Client: The target is the MI domain of rat programmed cell death protein 4: HLVKEIDMLLKEYLLSGDMSEAEHCLKELEVPHFHHELVYEAIVMVLESTGESAFKMMLDLLKSLWKSSTITIDQMKRGYERIYNEIPDINLDVPHSYSVLERFVEECFQAGIISKQLRDLCPS

The starting minibinder is: SRKAKREAIVEPAYEKFFEIYRDLQRKLKEAGGDEEESRKLEEEAEAQYEQLDRELAAKMRQLVADALAERAANQ

Modelled complex:
Amino acid sequence: HLVKEIDMLLKEYLLSGDMSEAEHCLKELEVPHFHHELVYEAIVMVLESTGESAFKMMLDLLKSLWKSSTITIDQMKRGYERIYNEIPDINLDVPHSYSVLERFVEECFQAGIISKQLRDLCPS
Amino acid sequence: SRKAKREAIVEPAYEKFFEIYRDLQRKLKEAGGDEEESRKLEEEAEAQYEQLDRELAAKMRQLVADALAERAANQ
Repeated sequence: HLVKEIDMLLKEYLLSGDMSEAEHCLKELEVPHFHHELVYEAIVMVLESTGESAFKMMLDLLKSLWKSSTITIDQMKRGYERIYNEIPDINLDVPHSYSVLERFVEECFQAGIISKQLRDLCPS
Repeated sequence: SRKAKREAIVEPAYEKFFEIYRDLQRKLKEAGGDEEESRKLEEEAEAQYEQLDRELAAKMRQLVADALAERAANQ
């Protein structure tokens, strides 16, 4: 249920570019304790994508949800930590995933939405 | 298949998280705004979230380990 709802929300966002609608849909799920799942799924879609469009769009989305406090610092941390723990499995199917993740994490740190400690935990 | 294996682990866990969340909201409504009772209820729910999160993390570590072992066996 939740994973599929978030997957659909993010795929629609990638097609429309409508950040306000994505935030609205996330809030309509009424699952504030699970917003870290959106962080996880957004990053996976970046890792699985080709080109820069998904990378930039997901960076912009996470920045927007951070600024609106829809995603808290703890939820950012939880989402990234799950990616870090699962990246060896993801890499079996997505051979460039470590380098893409490192770049995405660096961009997120430069944008101020994750801590230095969370960036430094990124596996290589 | 990776996504399906992950979903089989995380969807049941999220169902349990959601049940805890709904139960907490009901109990908070029944508490009628009593700050001390609400604080205790939130602490109890947080402990349950943390336990389920630890269990989920352990299952995900095993899933990753199994995937790496399977890849190595197929080489």

Where does it sit?

Consultant: Its two helices cover a mostly helical site, running from target His33 and Phe34, past Arg78 and Arg82, to an acidic stretch with Glu86, Asp89 and Asp93. All structures and binding effects here are computed, not measured.

Client: Taking residues as the binder's unless marked as the target's, what do R2Q and F17D do in step 1?

Consultant: Arg2 pairs with target Glu48, and Phe17 rests against target Phe34. Predicted binding is about the same, so the start stays the running best. In a shifted pose, Gln2 hydrogen-bonds to target Asp89 and Asp17 pairs with target Arg78, perhaps offsetting lost contacts.

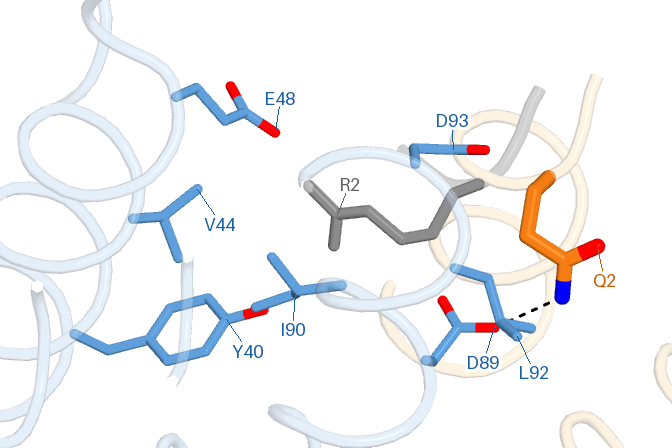
R2Q near target Glu48 and Asp89, with the old side chain gray, the new orange and target residues blue. Only one of the repeated predictions is pictured each time, with dashes for its possible hydrogen bonds; only those that persist from model to model count as bonds in the text.

Client: Step 2 combines A13Y with F17D.

Consultant: Ala13 has no steady contact, and Phe17 meets target Phe34. Predicted binding is far stronger, and both changes carry forward. The pose shifts, with Asp17 hydrogen-bonding to target His33 and forming a salt bridge with target Arg78. Charge pairing plausibly helps, but Tyr13 makes no steady contact, leaving the contrast with step 1 unexplained.

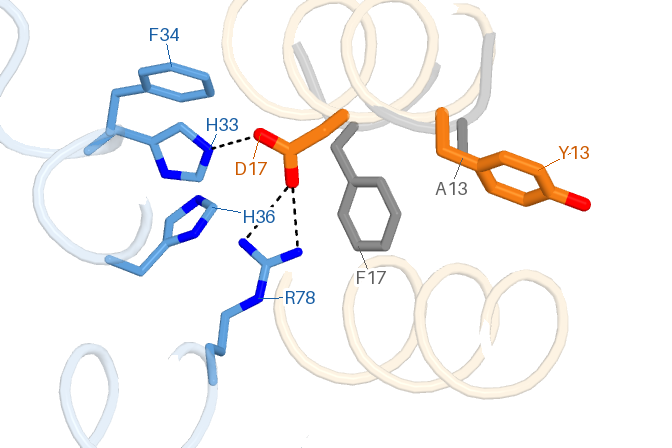
A13Y and F17D near target His33 and Arg78.

Client: What about R2Q with E46M in step 3?

Consultant: Arg2 now pairs with target Asp89, while Glu46 has no regular partner. The variant is inferior by the score and is dropped. Gln2 hydrogen-bonds to target Asp89, and Met46 touches target Asp74. Either change could be responsible.

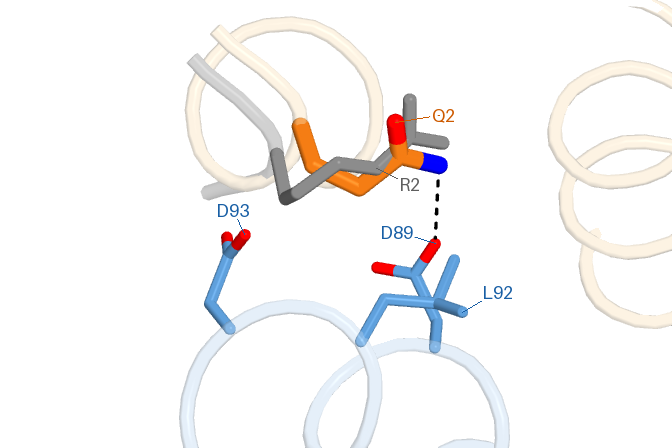
R2Q near target Asp89, Leu92 and Asp93.

Client: Step 4 tries D17L and R71F.

Consultant: Asp17 engages target His33 and Arg78, and Arg71 lies against target Leu92. The pair is predicted to weaken binding greatly. Leu17 reaches target Phe34 and Phe71 still meets target Leu92, which probably cannot replace the aspartate's polar bonds here.

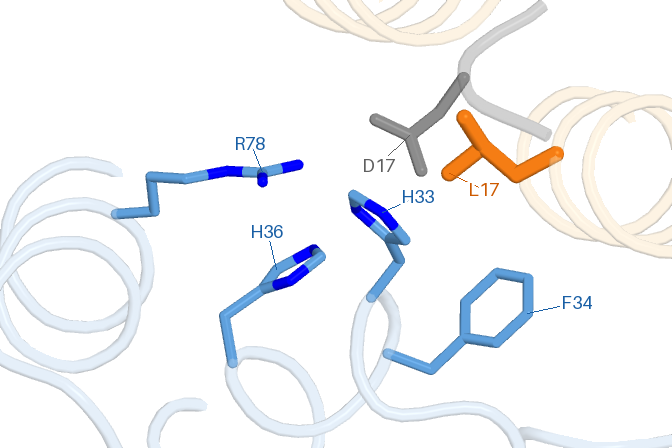
D17L near target His33, Phe34 and Arg78.

Client: And step 5, D17F with V64G?

Consultant: Asp17 has those same partners, and Val64 covers target Pro88 and Asp89. Predicted binding is much weaker. The pose moves, Phe17 meets target His33 and Phe34, and Gly64 only grazes target Asp89. Besides the lost salt bridge, glycine may loosen the second helix.

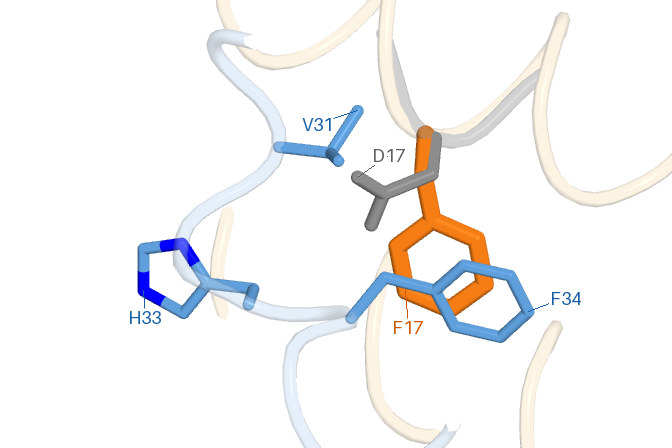
D17F near target Val31, His33 and Phe34.

Client: Step 6 brings E11Y and Y14F.

Consultant: Glu11 has no steady contact, whereas Tyr14 touches target Val3 and Phe34 and hydrogen-bonds to target Glu37 and Arg82. The changes are predicted to destabilize the complex considerably. Both new rings touch target Val3, but Phe14 lacks the hydroxyl for those bonds, a likely cost.

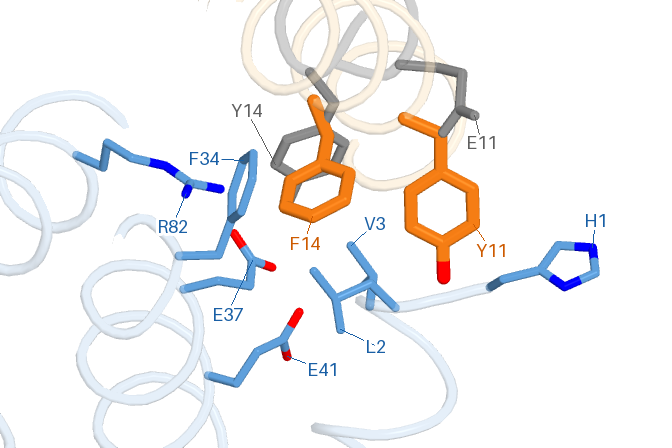
E11Y and Y14F near target Val3, Glu37 and Arg82.

Client: How do V10R, Y49F, M60I and R71M fare in step 7?

Consultant: Val10 touches target Arg82, Tyr49 target His33 and Arg78, Met60 target Glu86, and Arg71 target Leu92. The score is about level, so none is kept. Phe49 and Ile60 retain their partners, and Met71 lets go. Arg10 pairs with target Glu86, though repulsion from target Arg82 may cancel the benefit.

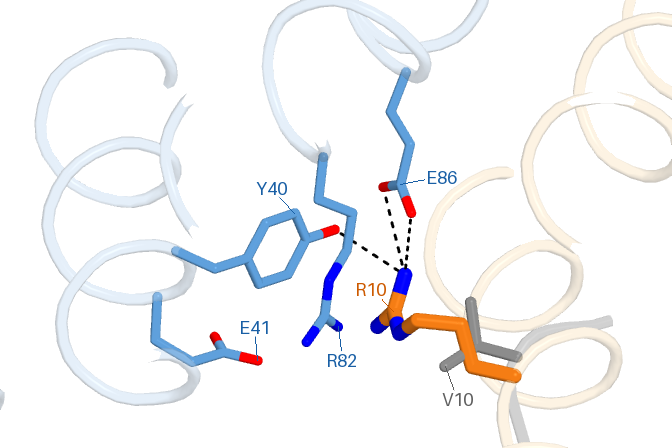
V10R near target Tyr40, Arg82 and Glu86.

Client: Step 8 pairs R2Q with A65E.

Consultant: Arg2 bridges to target Asp89, and Ala65 has no lasting contact. This is far inferior by the score. Gln2 hydrogen-bonds to target Asp89, Glu65 finds no partner, and Arg6 trades target Glu86 for Glu48. These contacts don't explain so large a drop.

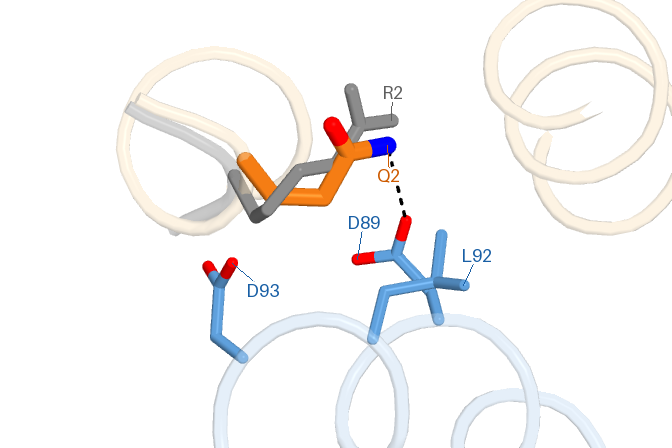
R2Q beside target Asp89, Leu92 and Asp93.

Client: What of D17F and F18M in step 9?

Consultant: Asp17 holds target His33 and Arg78, while Phe18 nestles against target Leu2, Val31 and Phe34. Predicted binding is far weaker. In a shifted pose, Phe17 touches only target Phe34 and Met18 only target Val31. The aspartate may help position this version of the binder.

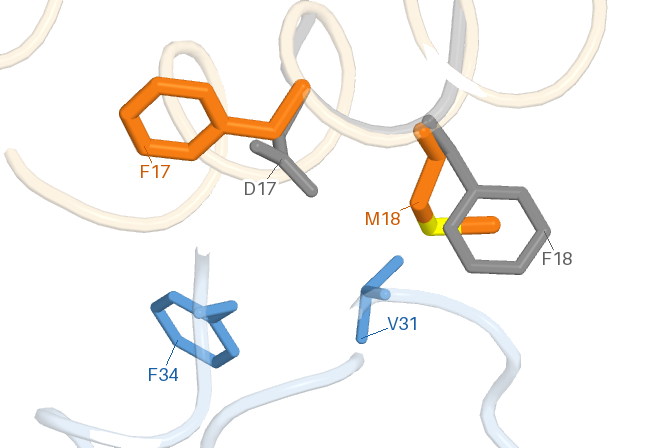
D17F and F18M near target Val31 and Phe34.

Client: Step 10 makes K3N, Y49H, A57S and V64L.

Consultant: Lys3 brushes target Glu48, Tyr49 meets target His33 and Arg78, Ala57 target Asn85, and Val64 target Pro88 and Asp89. The result is far inferior by the score. The binder cannot be placed reliably, so no contact can be blamed.

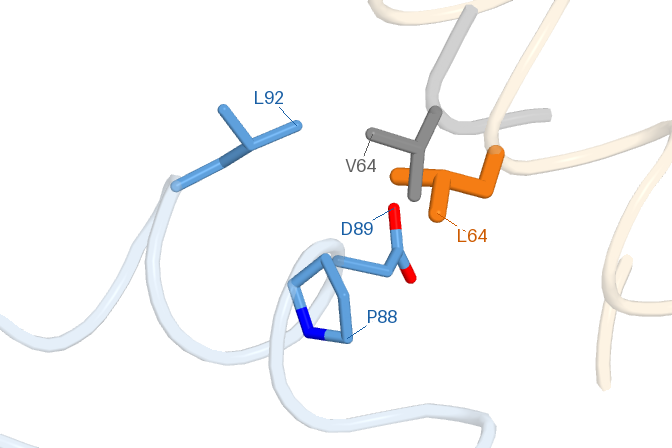
V64L near target Pro88, Asp89 and Leu92.

Client: And R2Q, A8K, V10Q and E55D in step 11?

Consultant: Arg2 pairs with target Asp89 and Val10 touches target Arg82, while Ala8 and Glu55 lack steady contacts. The set is predicted to strengthen binding and becomes the running best. Gln2 hydrogen-bonds to target Asp89 and, through its backbone, Asp93. Gln10 bonds to target Tyr40 and Glu86, and Lys8 and Asp55 stay unengaged. A neutral amide may suit the mixed charges around position 10, but no change is isolated.

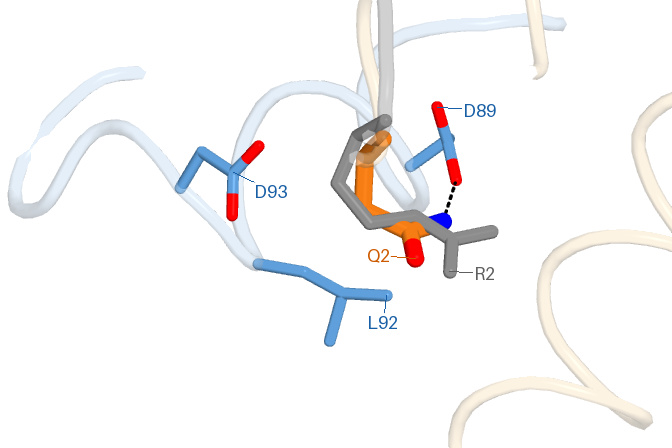
R2Q with target Asp89, Leu92 and Asp93.

Client: Step 12 tries Q2K, D17S, Y49S and A67W.

Consultant: Gln2 bonds to target Asp89 and Asp93, Asp17 and Tyr49 both engage target His33 and Arg78, and Ala67 skims target Leu92. Predicted binding is much weaker. Lys2 pairs with both target aspartates and Trp67 meets target Leu92, but the serines hardly reach the target, which probably outweighs those gains.

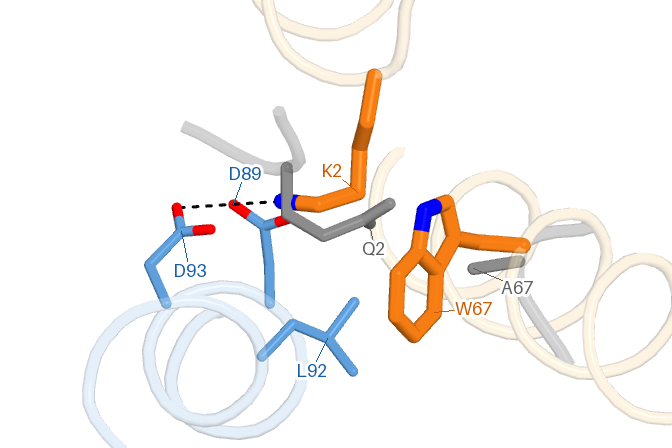
Q2K and A67W near target Asp89, Leu92 and Asp93.

Client: What about Q2K with L56Y in step 13?

Consultant: Gln2 has the same bonds, and Leu56 leans on target Arg82. These changes are predicted to destabilize the complex. Lys2 pairs with target Asp89 and Asp93, and Tyr56 bonds to target Arg82 and Glu86. However, Lys3 and Arg6 lose their salt bridges to target Glu48, so new contacts may come at the expense of old ones.

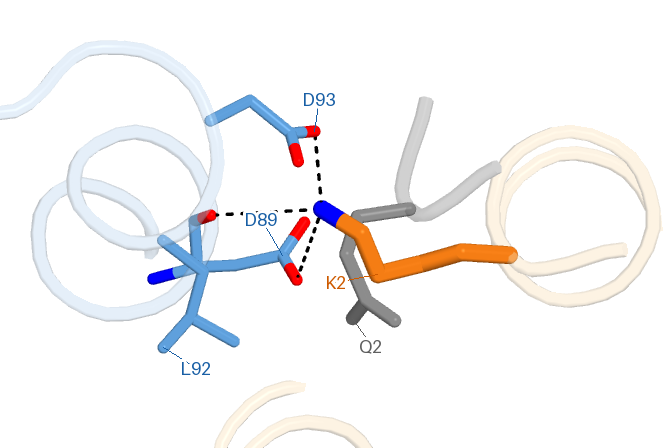
Q2K near target Asp89, Leu92 and Asp93.

Client: Step 14 applies D17F and F18M to the current running best.

Consultant: Asp17 engages target His33, His36 and Arg78, and Phe18 touches target Leu2 and Val31. Predicted binding is essentially unchanged, and neither is kept. Phe17 lies against target His33, Phe34 and His36, while Met18 retains both partners. This fuller packing may explain why the pair is tolerated here, unlike in step 9.

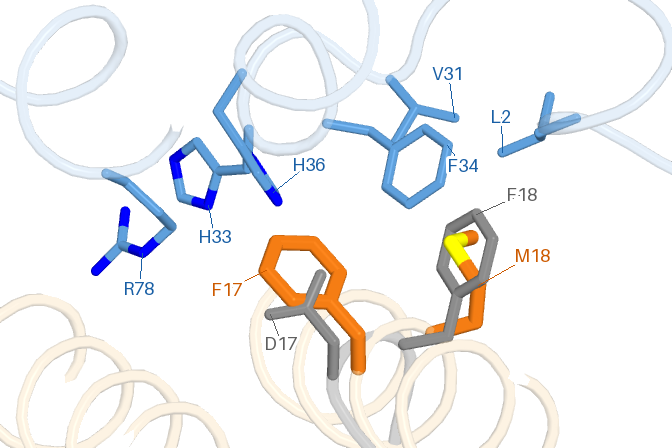
D17F and F18M near target Leu2, His33 and His36.

Client: Step 15 combines F18M with V64A.

Consultant: Phe18 touches target Leu2 and Val31, and Val64 target Pro88 and Asp89. The variant is superior by the score, so both carry forward. Met18 adds target Phe34, Ala64 keeps its partners, and Leu68 reaches target Leu92. Flexible methionine may fit the hydrophobic patch, and alanine favors helices, but their shares are unknown.

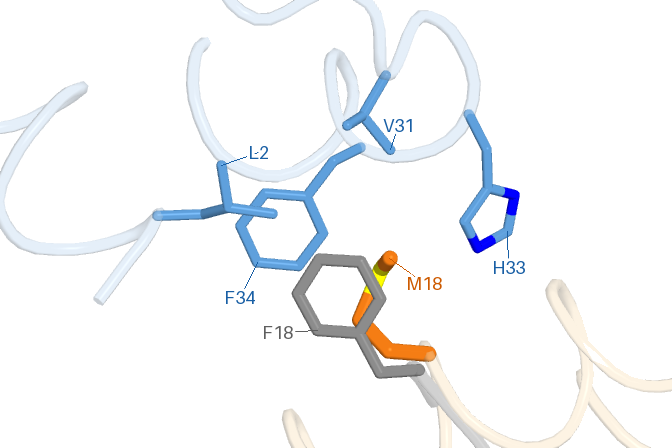
F18M near target Leu2, Val31 and Phe34.

Client: How about Q10R, Y14I, Y49F and A69K in step 16?

Consultant: Gln10 bonds to target Tyr40 and Glu86, and Tyr14 to target Glu37 and Arg82. Tyr49 touches target His33 and Arg78, and Ala69 has no steady partner. The score hardly moves, and the running best stands. Ile14 keeps only target Glu37, Phe49 only target His33, and Lys69 is unengaged. Salt bridges from Arg10 to target Glu41 and Glu86 may compensate.

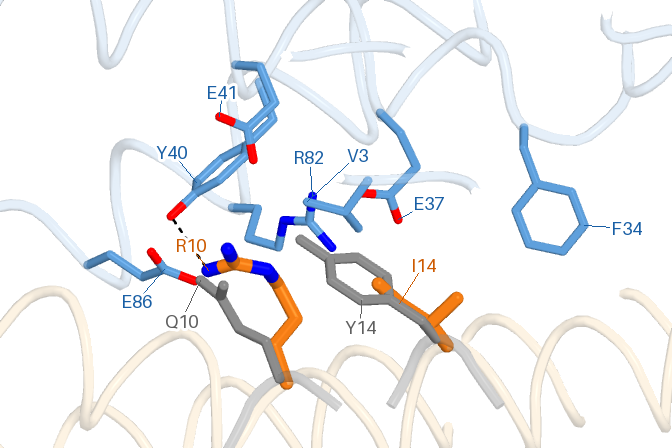
Q10R and Y14I near target Glu37, Glu41 and Glu86.

Client: Step 17 makes D17F and M60I.

Consultant: Asp17 holds target His33, His36 and Arg78, and Met60 touches target Glu86. Predicted binding is similar, so neither is adopted. Ile60 preserves its contact, and Phe17 covers target His33, Phe34 and His36, apparently trading polar bonds for packing again.

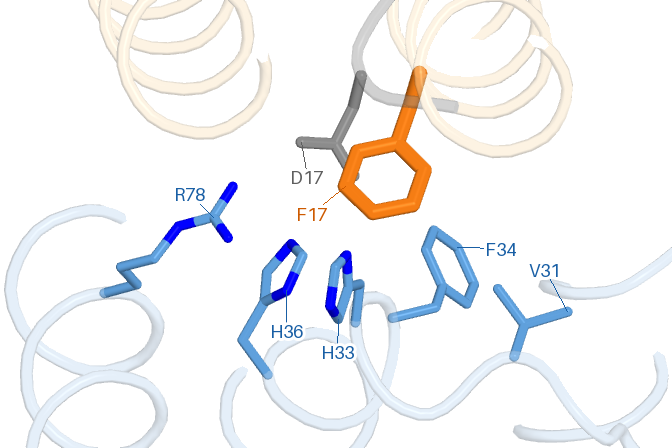
D17F near target His33, Phe34 and His36.

Client: And K3V, R6K, Y21G and R71V in step 18?

Consultant: Lys3, Arg6 and Arg71 pair with target Glu48, Asp89 and Asp93 respectively, and Tyr21 touches target His33. The set is predicted to weaken binding sharply. No dependable pose emerges, so lost charge pairing and a helix loosened by glycine are only possibilities.

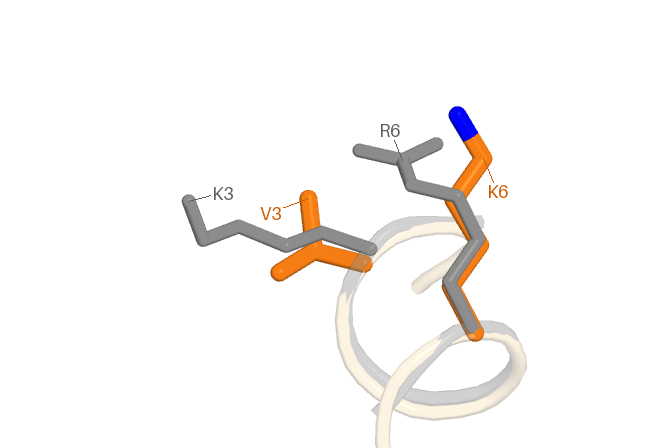
K3V and R6K, with no target residue near enough to draw.

Client: Step 19 tries Q10S and Y13E.

Consultant: Gln10 bonds to target Tyr40 and Glu86, while Tyr13 now bonds to target Arg78 and touches target Arg82. The variant roughly ties by the score and is not kept. Ser10 only brushes target Arg82 and Glu13 has no steady partner, suggesting those bonds are dispensable here.

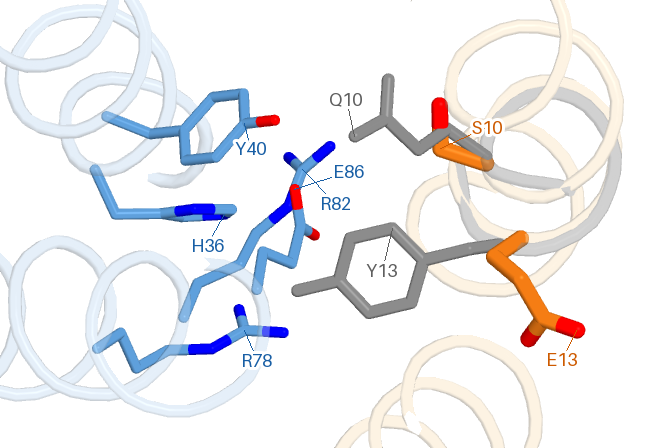
Q10S and Y13E near target Tyr40, Arg78 and Arg82.

Client: Which design is best overall?

Consultant: The one from step 15, carrying R2Q, A8K, V10Q, A13Y, F17D, F18M, E55D and V64A. Its interface is confidently modelled, and predicted binding is far stronger than at the start: SQKAKREKIQEPYYEKDMEIYRDLQRKLKEAGGDEEESRKLEEEAEAQYEQLDRDLAAKMRQLAADALAERAANQ

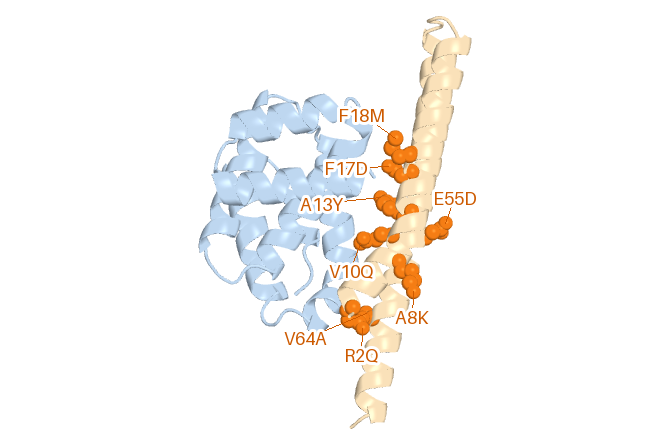
The final complex, with the target pale blue, the binder pale orange and changed side chains as orange spheres.

Client: What does this target want from a binder?

Consultant: The predictions favor basic Lys3, Arg6 and Arg71 facing target Glu48, Asp89 and Asp93, and acidic Asp17 and Asp53 facing target Arg78. Phenylalanine at 17 is tolerated in the later designs. They also favor Tyr14 bonding to target Glu37 and Arg82, though isoleucine passes in a set that includes Arg10.

At the edges, they favor hydrophobic contact, with Met18 against target Leu2, Val31 and Phe34, and small Ala64 against target Pro88. Gln2 and Gln10 supply hydrogen bonds, but Gln2 also appears in inferior variants, and position 10 accepts other polar residues.

They disfavor combinations that put glycine in the helices, shrink positions 17 and 49 together, put lysine at 2, or strip several basic residues. Since changes always come in groups, each preference depends on the surrounding design.